# Designing a nanobody against ribosomal protein uL22

The target is bacterial large ribosomal subunit protein uL22.

Target sequence: MKAVARHVRIPPRKARLAIDLVRGKPVGEALVILQRLPNKSARIAKKVLESAVANAVHNDGLSPSVLYIERAYVDEGPRWKRILPKDRGRAFRILKRTSHITIELGIGAPQAQPRGRRARSTAASQQEEQK

Starting nanobody, numbered sequentially like the target: QVKLEESGGGLVQAGGSLRLSCAASGSISSISNMGWFRQAPGKEREFVADIILGPDLTYYADSVKGRFTIYRDNYKNTVYLQMNSLKPEDTAVYYCNAHALYPWRSYWGQGTQVTVSS

Computed backbone of the complex, before any changes:
Amino acid sequence: MKAVARHVRIPPRKARLAIDLVRGKPVGEALVILQRLPNKSARIAKKVLESAVANAVHNDGLSPSVLYIERAYVDEGPRWKRILPKDRGRAFRILKRTSHITIELGIGAPQAQPRGRRARSTAASQQEEQK
Amino acid sequence: QVKLEESGGGLVQAGGSLRLSCAASGSISSISNMGWFRQAPGKEREFVADIILGPDLTYYADSVKGRFTIYRDNYKNTVYLQMNSLKPEDTAVYYCNAHALYPWRSYWGQGTQVTVSS
């Protein structure tokens, strides 16, 4: 299940800081982490995560306890031009960056933080289902 | 180690109410969420309700939404499930579940029987 927030008025680098803290984590852990951070990026990431969880519970009947953040990423959005109030008769234009925040949930407890792909390798594999 | 103690189950007539309790003890500082599952005879265990501790966000299975309410006591590490407008289909063993982060694990209570008679 997936949720996207588009045109968020936060620079992508700041948004990625929040998203990187929770990528790969169970949703319960991620929600607690994001609530405890006192910044705007964490609040917005939390709302995106809440939406993704609500979608999974409503559409698929899943418990939050079986959900984890499988993919999370930030794309650059359009830049906004702002004009700051002038000082001594000058106006300044600055570019404000925006972000698109995506969170995708997977089912099952994650085994561990991503260890780099796994991929490694010989591993061919990877996607072998475990059954 | 986390230990969960459930209480509050029993027999009730259709349309009635019960409140289940689940008290957590032990190494509870890493619990991220607590909730309830149920299992009727011959069926698989199914999700009922969950609360994310901290933000206190709640989630419900569609079959119980509007009838059941999960909430917690901020001072006792206890989660409650208020079950209203009970139906015979709600008859099941109800299990408390807590999910801890460090280490990443689920803990389960022993189960409490809820029986709703017609």

Every structure and binding outcome here was predicted by computer, and none was measured.

## The loops around target L31 and E29

The first design combined G54→A + L57→G + L101→S. In the binder's CDR2, G54 grazed target Q35 and L57 lay against target L31 and E50, while L101 in CDR3 touched target E29. Checked in silico, the trio looked like a major downgrade and had no reliable docked structure. Stripping away the L57 side chain may have cost hydrophobic contact, though the edits could not be judged separately.

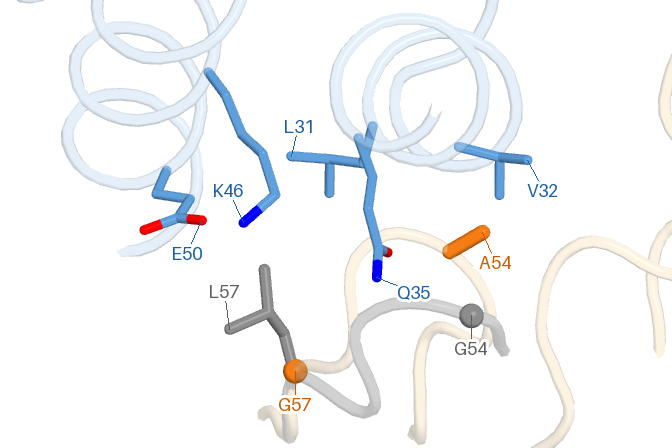
L57→G and G54→A near target L31, V32, Q35, K46 and E50, with old side chains gray, new ones orange and target residues blue. Only one of the repeated predictions is pictured each time, with dashes for its possible hydrogen bonds; the discussion ignores those that don't recur across predictions.

Next came S32→T + L101→S + W104→Y. In CDR1, S32 rested on target G28; in CDR3, L101 met target E29 and W104 covered target P26, A109 and P110. Against the starting nanobody, predicted binding was stronger, and this became the working design.

The binder settled differently. Its T32 reached target E29 as well as G28, S101 stayed against E29, and Y104 kept P26 and P110, although binder Y102 lost a hydrogen bond to E29. Serine and threonine plausibly suit this acidic neighbourhood, but no single edit could claim the gain.

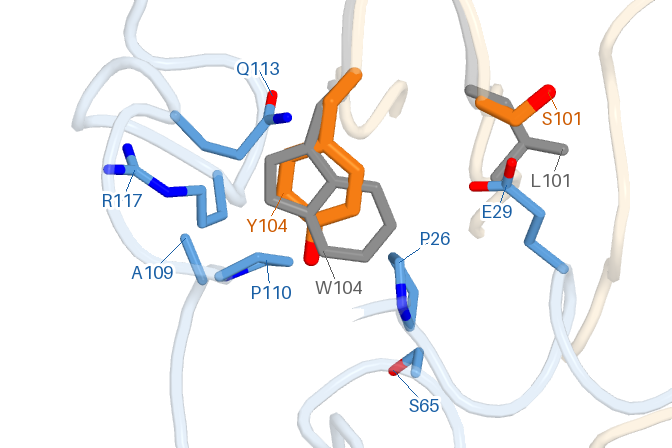
W104→Y and L101→S with target residues including P26, E29, A109 and P110.

## The patch around target P64 and S65

N33→V + D50→N + Y107→V touched all three binder loops. N33 had brushed target G28 and S65, D50 sat against target P64, and Y107 had no consistent partner. In silico, the combination was expected to lower affinity sharply. No convincing complex emerged. Disturbing positions 33 and 50 beside the same target patch is one possible cause.

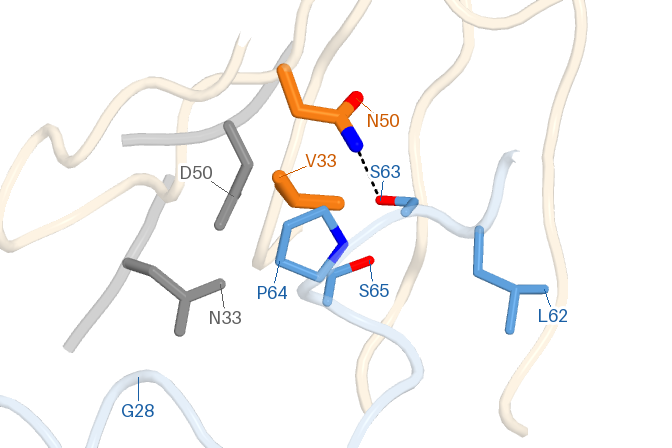
D50→N and N33→V beside target G28, L62, S63, P64 and S65.

In Y59→R + N97→Y + R105→S, the best-connected old residue was CDR2's Y59, which lay across target V53, V57 and P64. In CDR3, N97 skimmed target S65 and R105 made no lasting contact. On a computational check, this looked like a steep step down, with no dependable placement on the target. A charged arginine seems a poor substitute for a ring lying on valines and proline, though the other edits may have contributed.

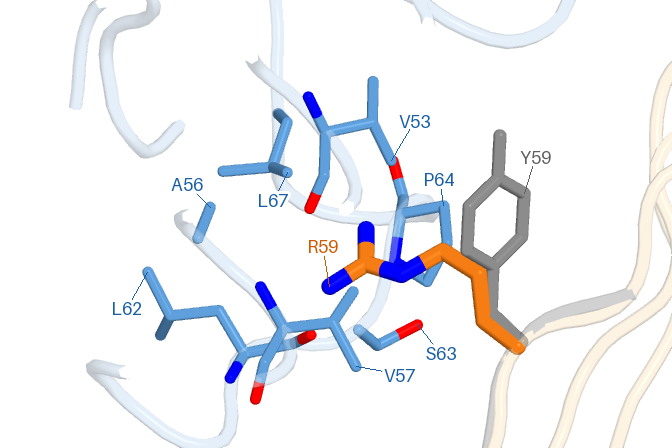
Y59→R with target residues including V53, V57 and P64.

N33→R alone changed the CDR1 asparagine that lightly touched target G28 and S65. Relative to the working design, modelled binding was far weaker, and the binder could not be placed with confidence. Light contact need not mean spare room: arginine may be too long, or its charge too awkward to bury here.

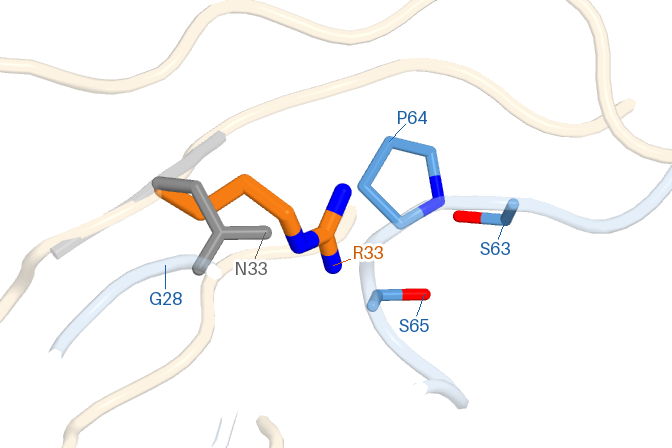
N33→R near target G28, S63, P64 and S65.

I52→F replaced the CDR2 isoleucine nestled against target G28 and L31. The prediction was a large drop in affinity. The phenylalanine kept both partners and added target V27 and P64, but the binder moved and its D62 lost a hydrogen bond to target H58. The ring probably wedged the surfaces out of register, so touching more residues did not make a better fit.

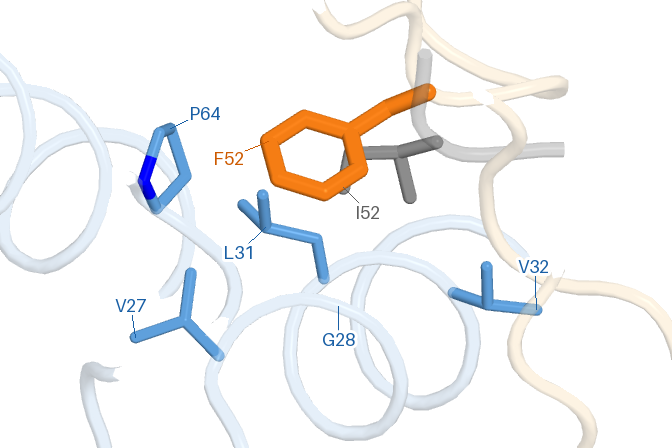
I52→F among target V27, G28, L31, V32 and P64.

H99→K altered a CDR3 histidine that only just reached target S65. In silico, it looked like an upgrade, and the working design took it on. The lysine hydrogen-bonded to the backbone of target S65, and the binder adjusted its position. Binder P55 now met target K46, while binder Y104 leaned against target E29 and hydrogen-bonded to it. A long, flexible side chain ending in a donor likely reached a backbone oxygen that histidine could not use, with benefits elsewhere along the interface.

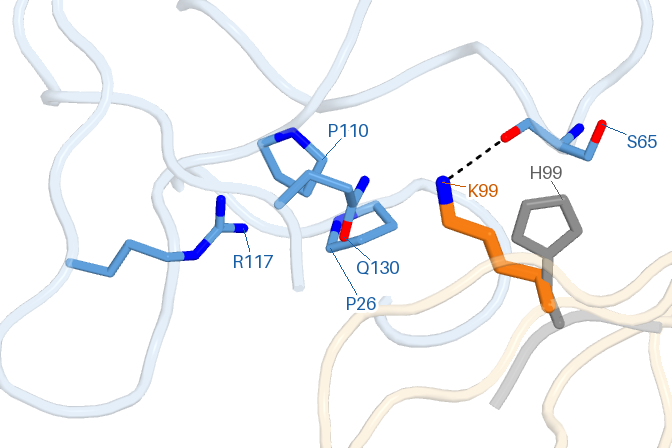
H99→K with target residues including P26, S65 and P110.

## CDR3 at target E29, and the CDR2 turn

The next design was G54→E + Y104→F + S106→N. Binder G54 and S106 had no regular partners, whereas Y104 touched target P26, E29 and Q113 and made that hydrogen bond to E29. Compared with the working design, computed binding was much weaker, and no trustworthy binding arrangement was found. Losing the tyrosine hydroxyl and the flexible glycine were both plausible causes.

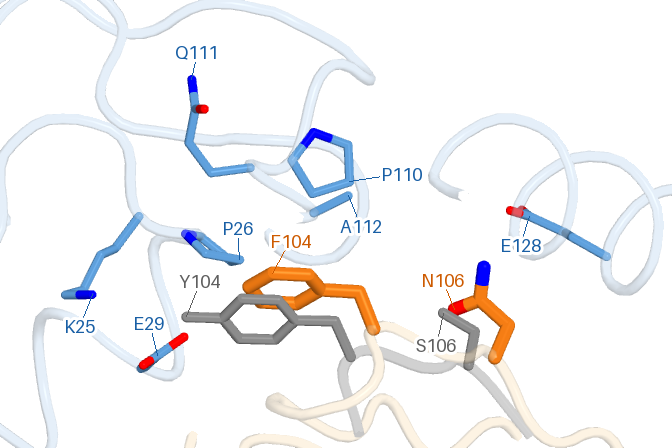
Y104→F and S106→N near target residues including K25, P26, E29 and P110.

Y104→F on its own removed just the hydroxyl from the binder ring that met target P26, E29 and Q113. The modelling said affinity should fall. Phenylalanine lay against target P26 and P110, but no longer engaged E29 or Q113. A ring alone appears able to cover the prolines, while the hydroxyl seems to tie it to the glutamate.

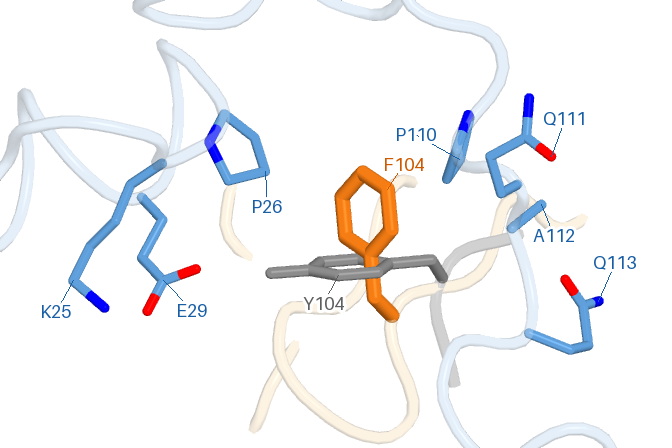
Y104→F with target residues including P26, E29, P110 and Q113.

G54→E was also tried alone, at a CDR2 position with no persistent target contact. Checked in silico, it came out as a big downgrade. The glutamate did form a salt bridge with target R36, and binder K99 pressed against target S65. However, binder P55 left target K46, and binder Y104 lost both its contact and its hydrogen bond with target E29. The turn may need glycine's backbone freedom, or the salt bridge may have tugged the binder away from more useful contacts.

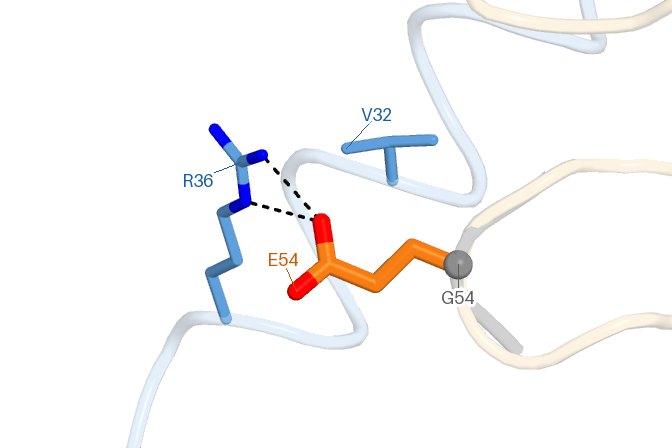
G54→E near target V32 and R36.

## CDR2 along the target helices, and its neighbours

T32→S + Y59→P + K99→R changed three binder residues in contact with the target: T32 at G28 and E29, Y59 at V53, V57 and P64, and K99 at the S65 backbone. Set against the working design, it was predicted to bind far more weakly and gave no credible complex. Proline was the most drastic substitution, removing the ring and constraining the backbone, but its share of the loss is unknown.

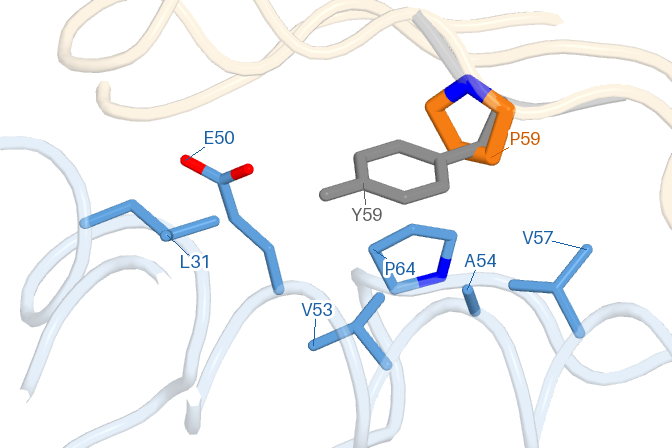
Y59→P with target residues including V53, A54, V57 and P64.

D50→W + P55→R + Y104→Q followed. Binder D50 had rested on target P64, P55 on target Q35 and K46, and Y104 on target P26, E29 and Q113. In silico, these edits were expected to cut affinity heavily. The docking was too uncertain to interpret. Tryptophan could crowd target P64, arginine could repel target K46, and glutamine offers no ring for target P26.

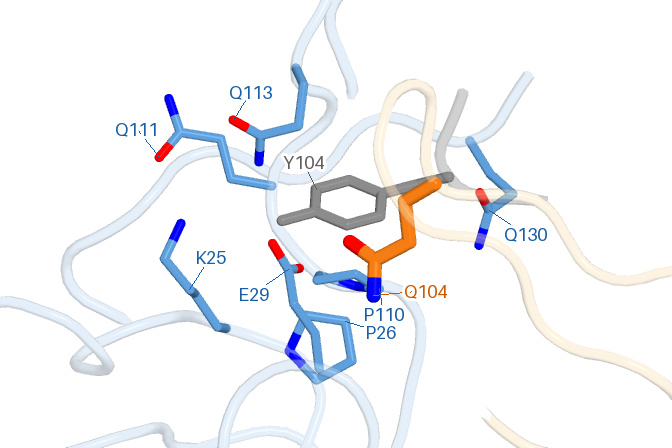
Y104→Q near target residues including P26, E29, P110 and Q113.

P55→L isolated the CDR2 proline that touched target Q35 and K46. The computed verdict was a downgrade. Leucine kept target Q35 but exchanged K46 for L31, while binder L57 lost its own contact with L31. Binder Y104 also eased away from target E29, although binder N97 gained a hydrogen bond to target S65. The new leucine may have competed with its neighbour, in a turn no longer stiffened by proline.

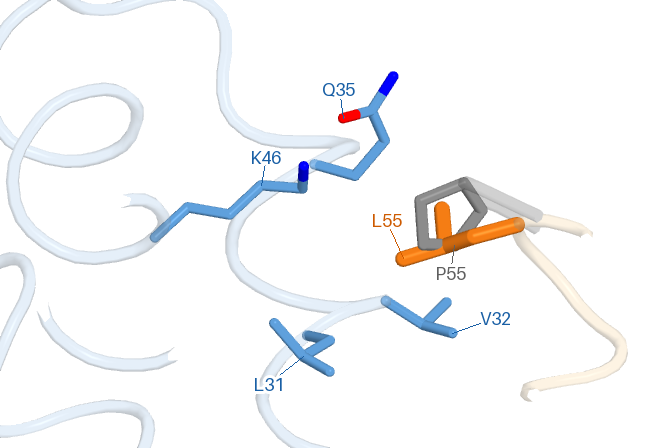
P55→L beside target L31, V32, Q35 and K46.

N33→R + L57→D + S101→R put a charge in each binder loop. N33 had grazed target G28 and S65, L57 lay on target L31 and E50, and S101 touched target E29. Versus the working design, predicted binding was far weaker, with no well-defined complex. N33→R had already done as much alone, so little can be said of the others, though aspartate between a leucine and a glutamate is chemically unpromising.

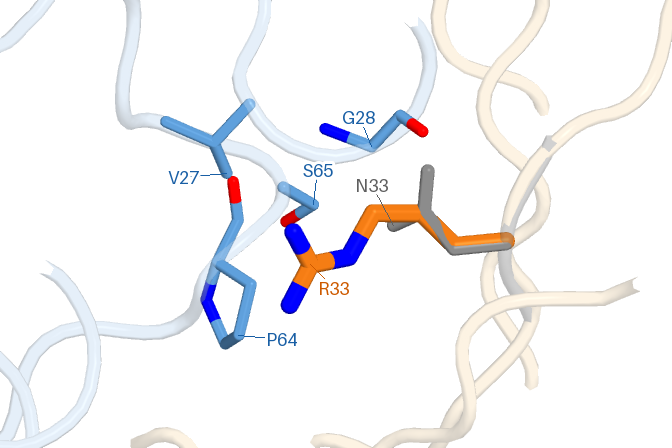
N33→R with target V27, G28, P64 and S65.

L53→P replaced a CDR2 leucine in glancing contact with target V32. According to the calculation, affinity should drop substantially. Proline touched V32 just as lightly, and binder N33 and K99 drew closer to target S65. Meanwhile, binder I52 lost target L31, P55 lost target K46, and Y104 no longer lay against target E29. Proline's restricted backbone probably reshaped the loop that holds its neighbours in place.

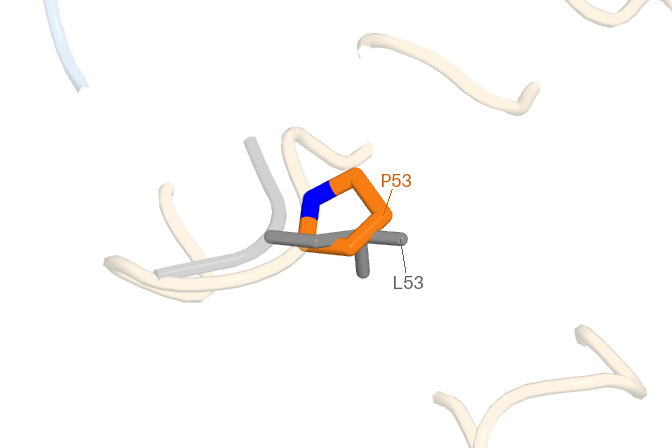
L53→P, with no target residue close enough to be drawn.

## The surface from target V53 to S65

Y59→K exchanged the binder ring spanning target V53, V57 and P64 for a flexible, charged chain. Tested in silico, it looked like a severe downgrade, and no reliable binding mode appeared. Together with the arginine and proline designs, this suggests that the patch needs a broad, largely nonpolar cover.

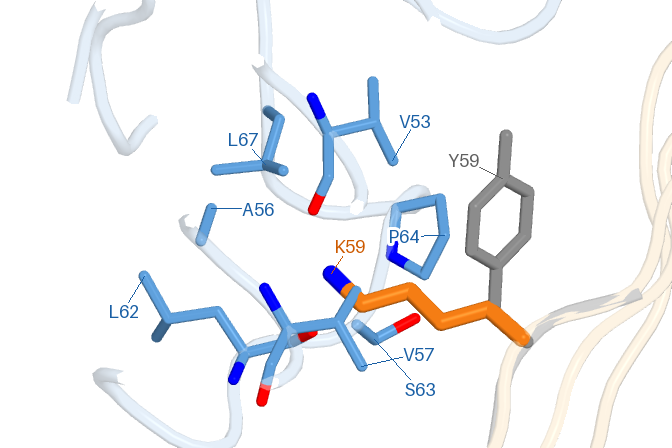
Y59→K near target residues including V53, V57 and P64.

N97→Q lengthened a CDR3 side chain that just brushed target S65. Next to the working design, predicted binding was about equivalent, and the edit was not kept. Glutamine hydrogen-bonded to target S65, but binder Y104 lost touch with target Q113. The gain and loss may have cancelled out.

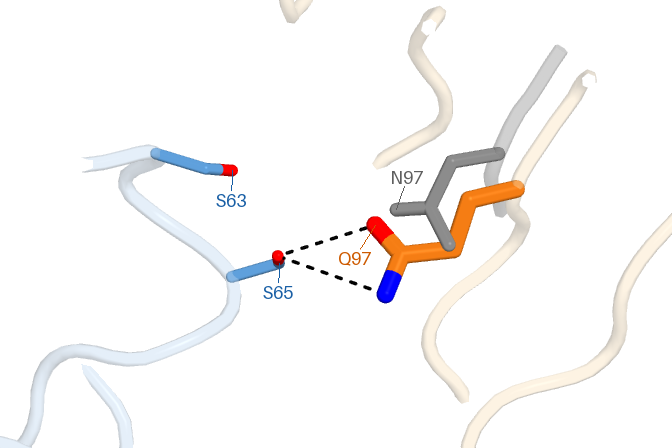
N97→Q beside target S63 and S65.

I52→D + P55→L + K99→Y changed binder I52 at target G28 and L31, P55 at target Q35 and K46, and K99 at the target S65 backbone. In silico, the set was expected to weaken binding greatly, and it yielded no convincing docked structure. P55→L alone had cost less, so a charge against target L31 or the loss of the lysine probably added to the damage.

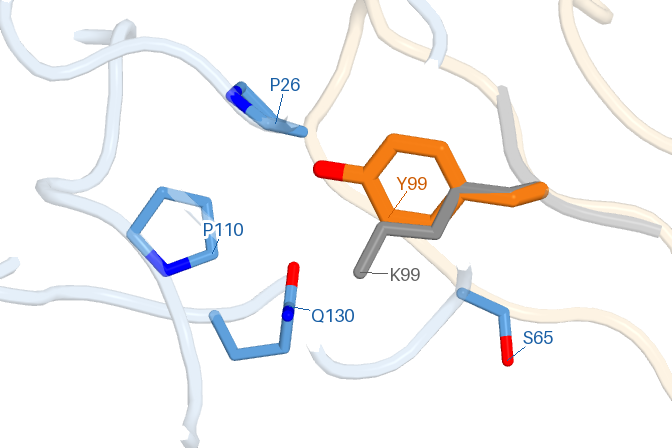
K99→Y with target P26, S65, P110 and Q130.

## What uL22 wants from a binder

The best design overall carried S32→T + H99→K + L101→S + W104→Y. It was predicted to bind far better than the starting nanobody, with a confidently modelled interface.

Final sequence: QVKLEESGGGLVQAGGSLRLSCAASGSISSITNMGWFRQAPGKEREFVADIILGPDLTYYADSVKGRFTIYRDNYKNTVYLQMNSLKPEDTAVYYCNAKASYPYRSYWGQGTQVTVSS

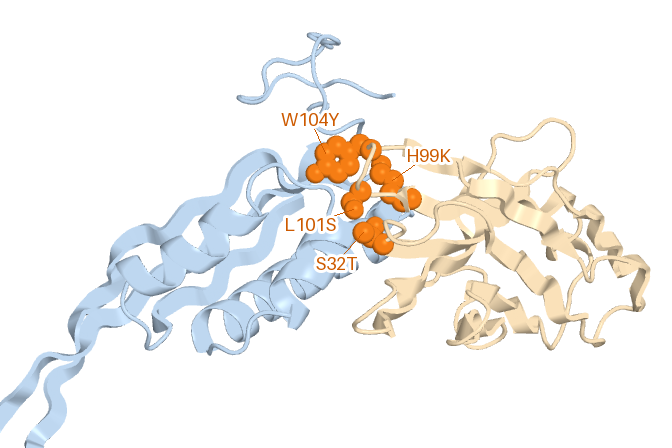
The final complex, with the target pale blue, the binder pale orange and side chains that differ from the start as orange spheres.

The predictions favor snug, mostly nonpolar coverage of the target's helices: binder I52 on G28 and L31, L57 on L31 and E50, P55 on Q35 and K46, and an aromatic Y59 over V53, V57 and P64. Binder D50 and framework residues F37 and F47 complete the cover around target S63 and P64, though none was tested alone.

In CDR3, they favor a lysine at binder position 99 to reach the target S65 backbone, and a tyrosine at 104 whose ring meets target P26 while its hydroxyl bonds to E29. Small polar residues at binder positions 32 and 101 fit beside target E29, although they arrived as part of a group. Position 97 accepts either asparagine or glutamine.

The predictions argue against arginine at binder position 33, a bulky ring at 52, a charged chain at 59, and disturbing the CDR2 turn formed by L53, G54 and P55. Above all, they favor preserving the overall fit: a new salt bridge or extra contact did not pay when established contacts were lost elsewhere.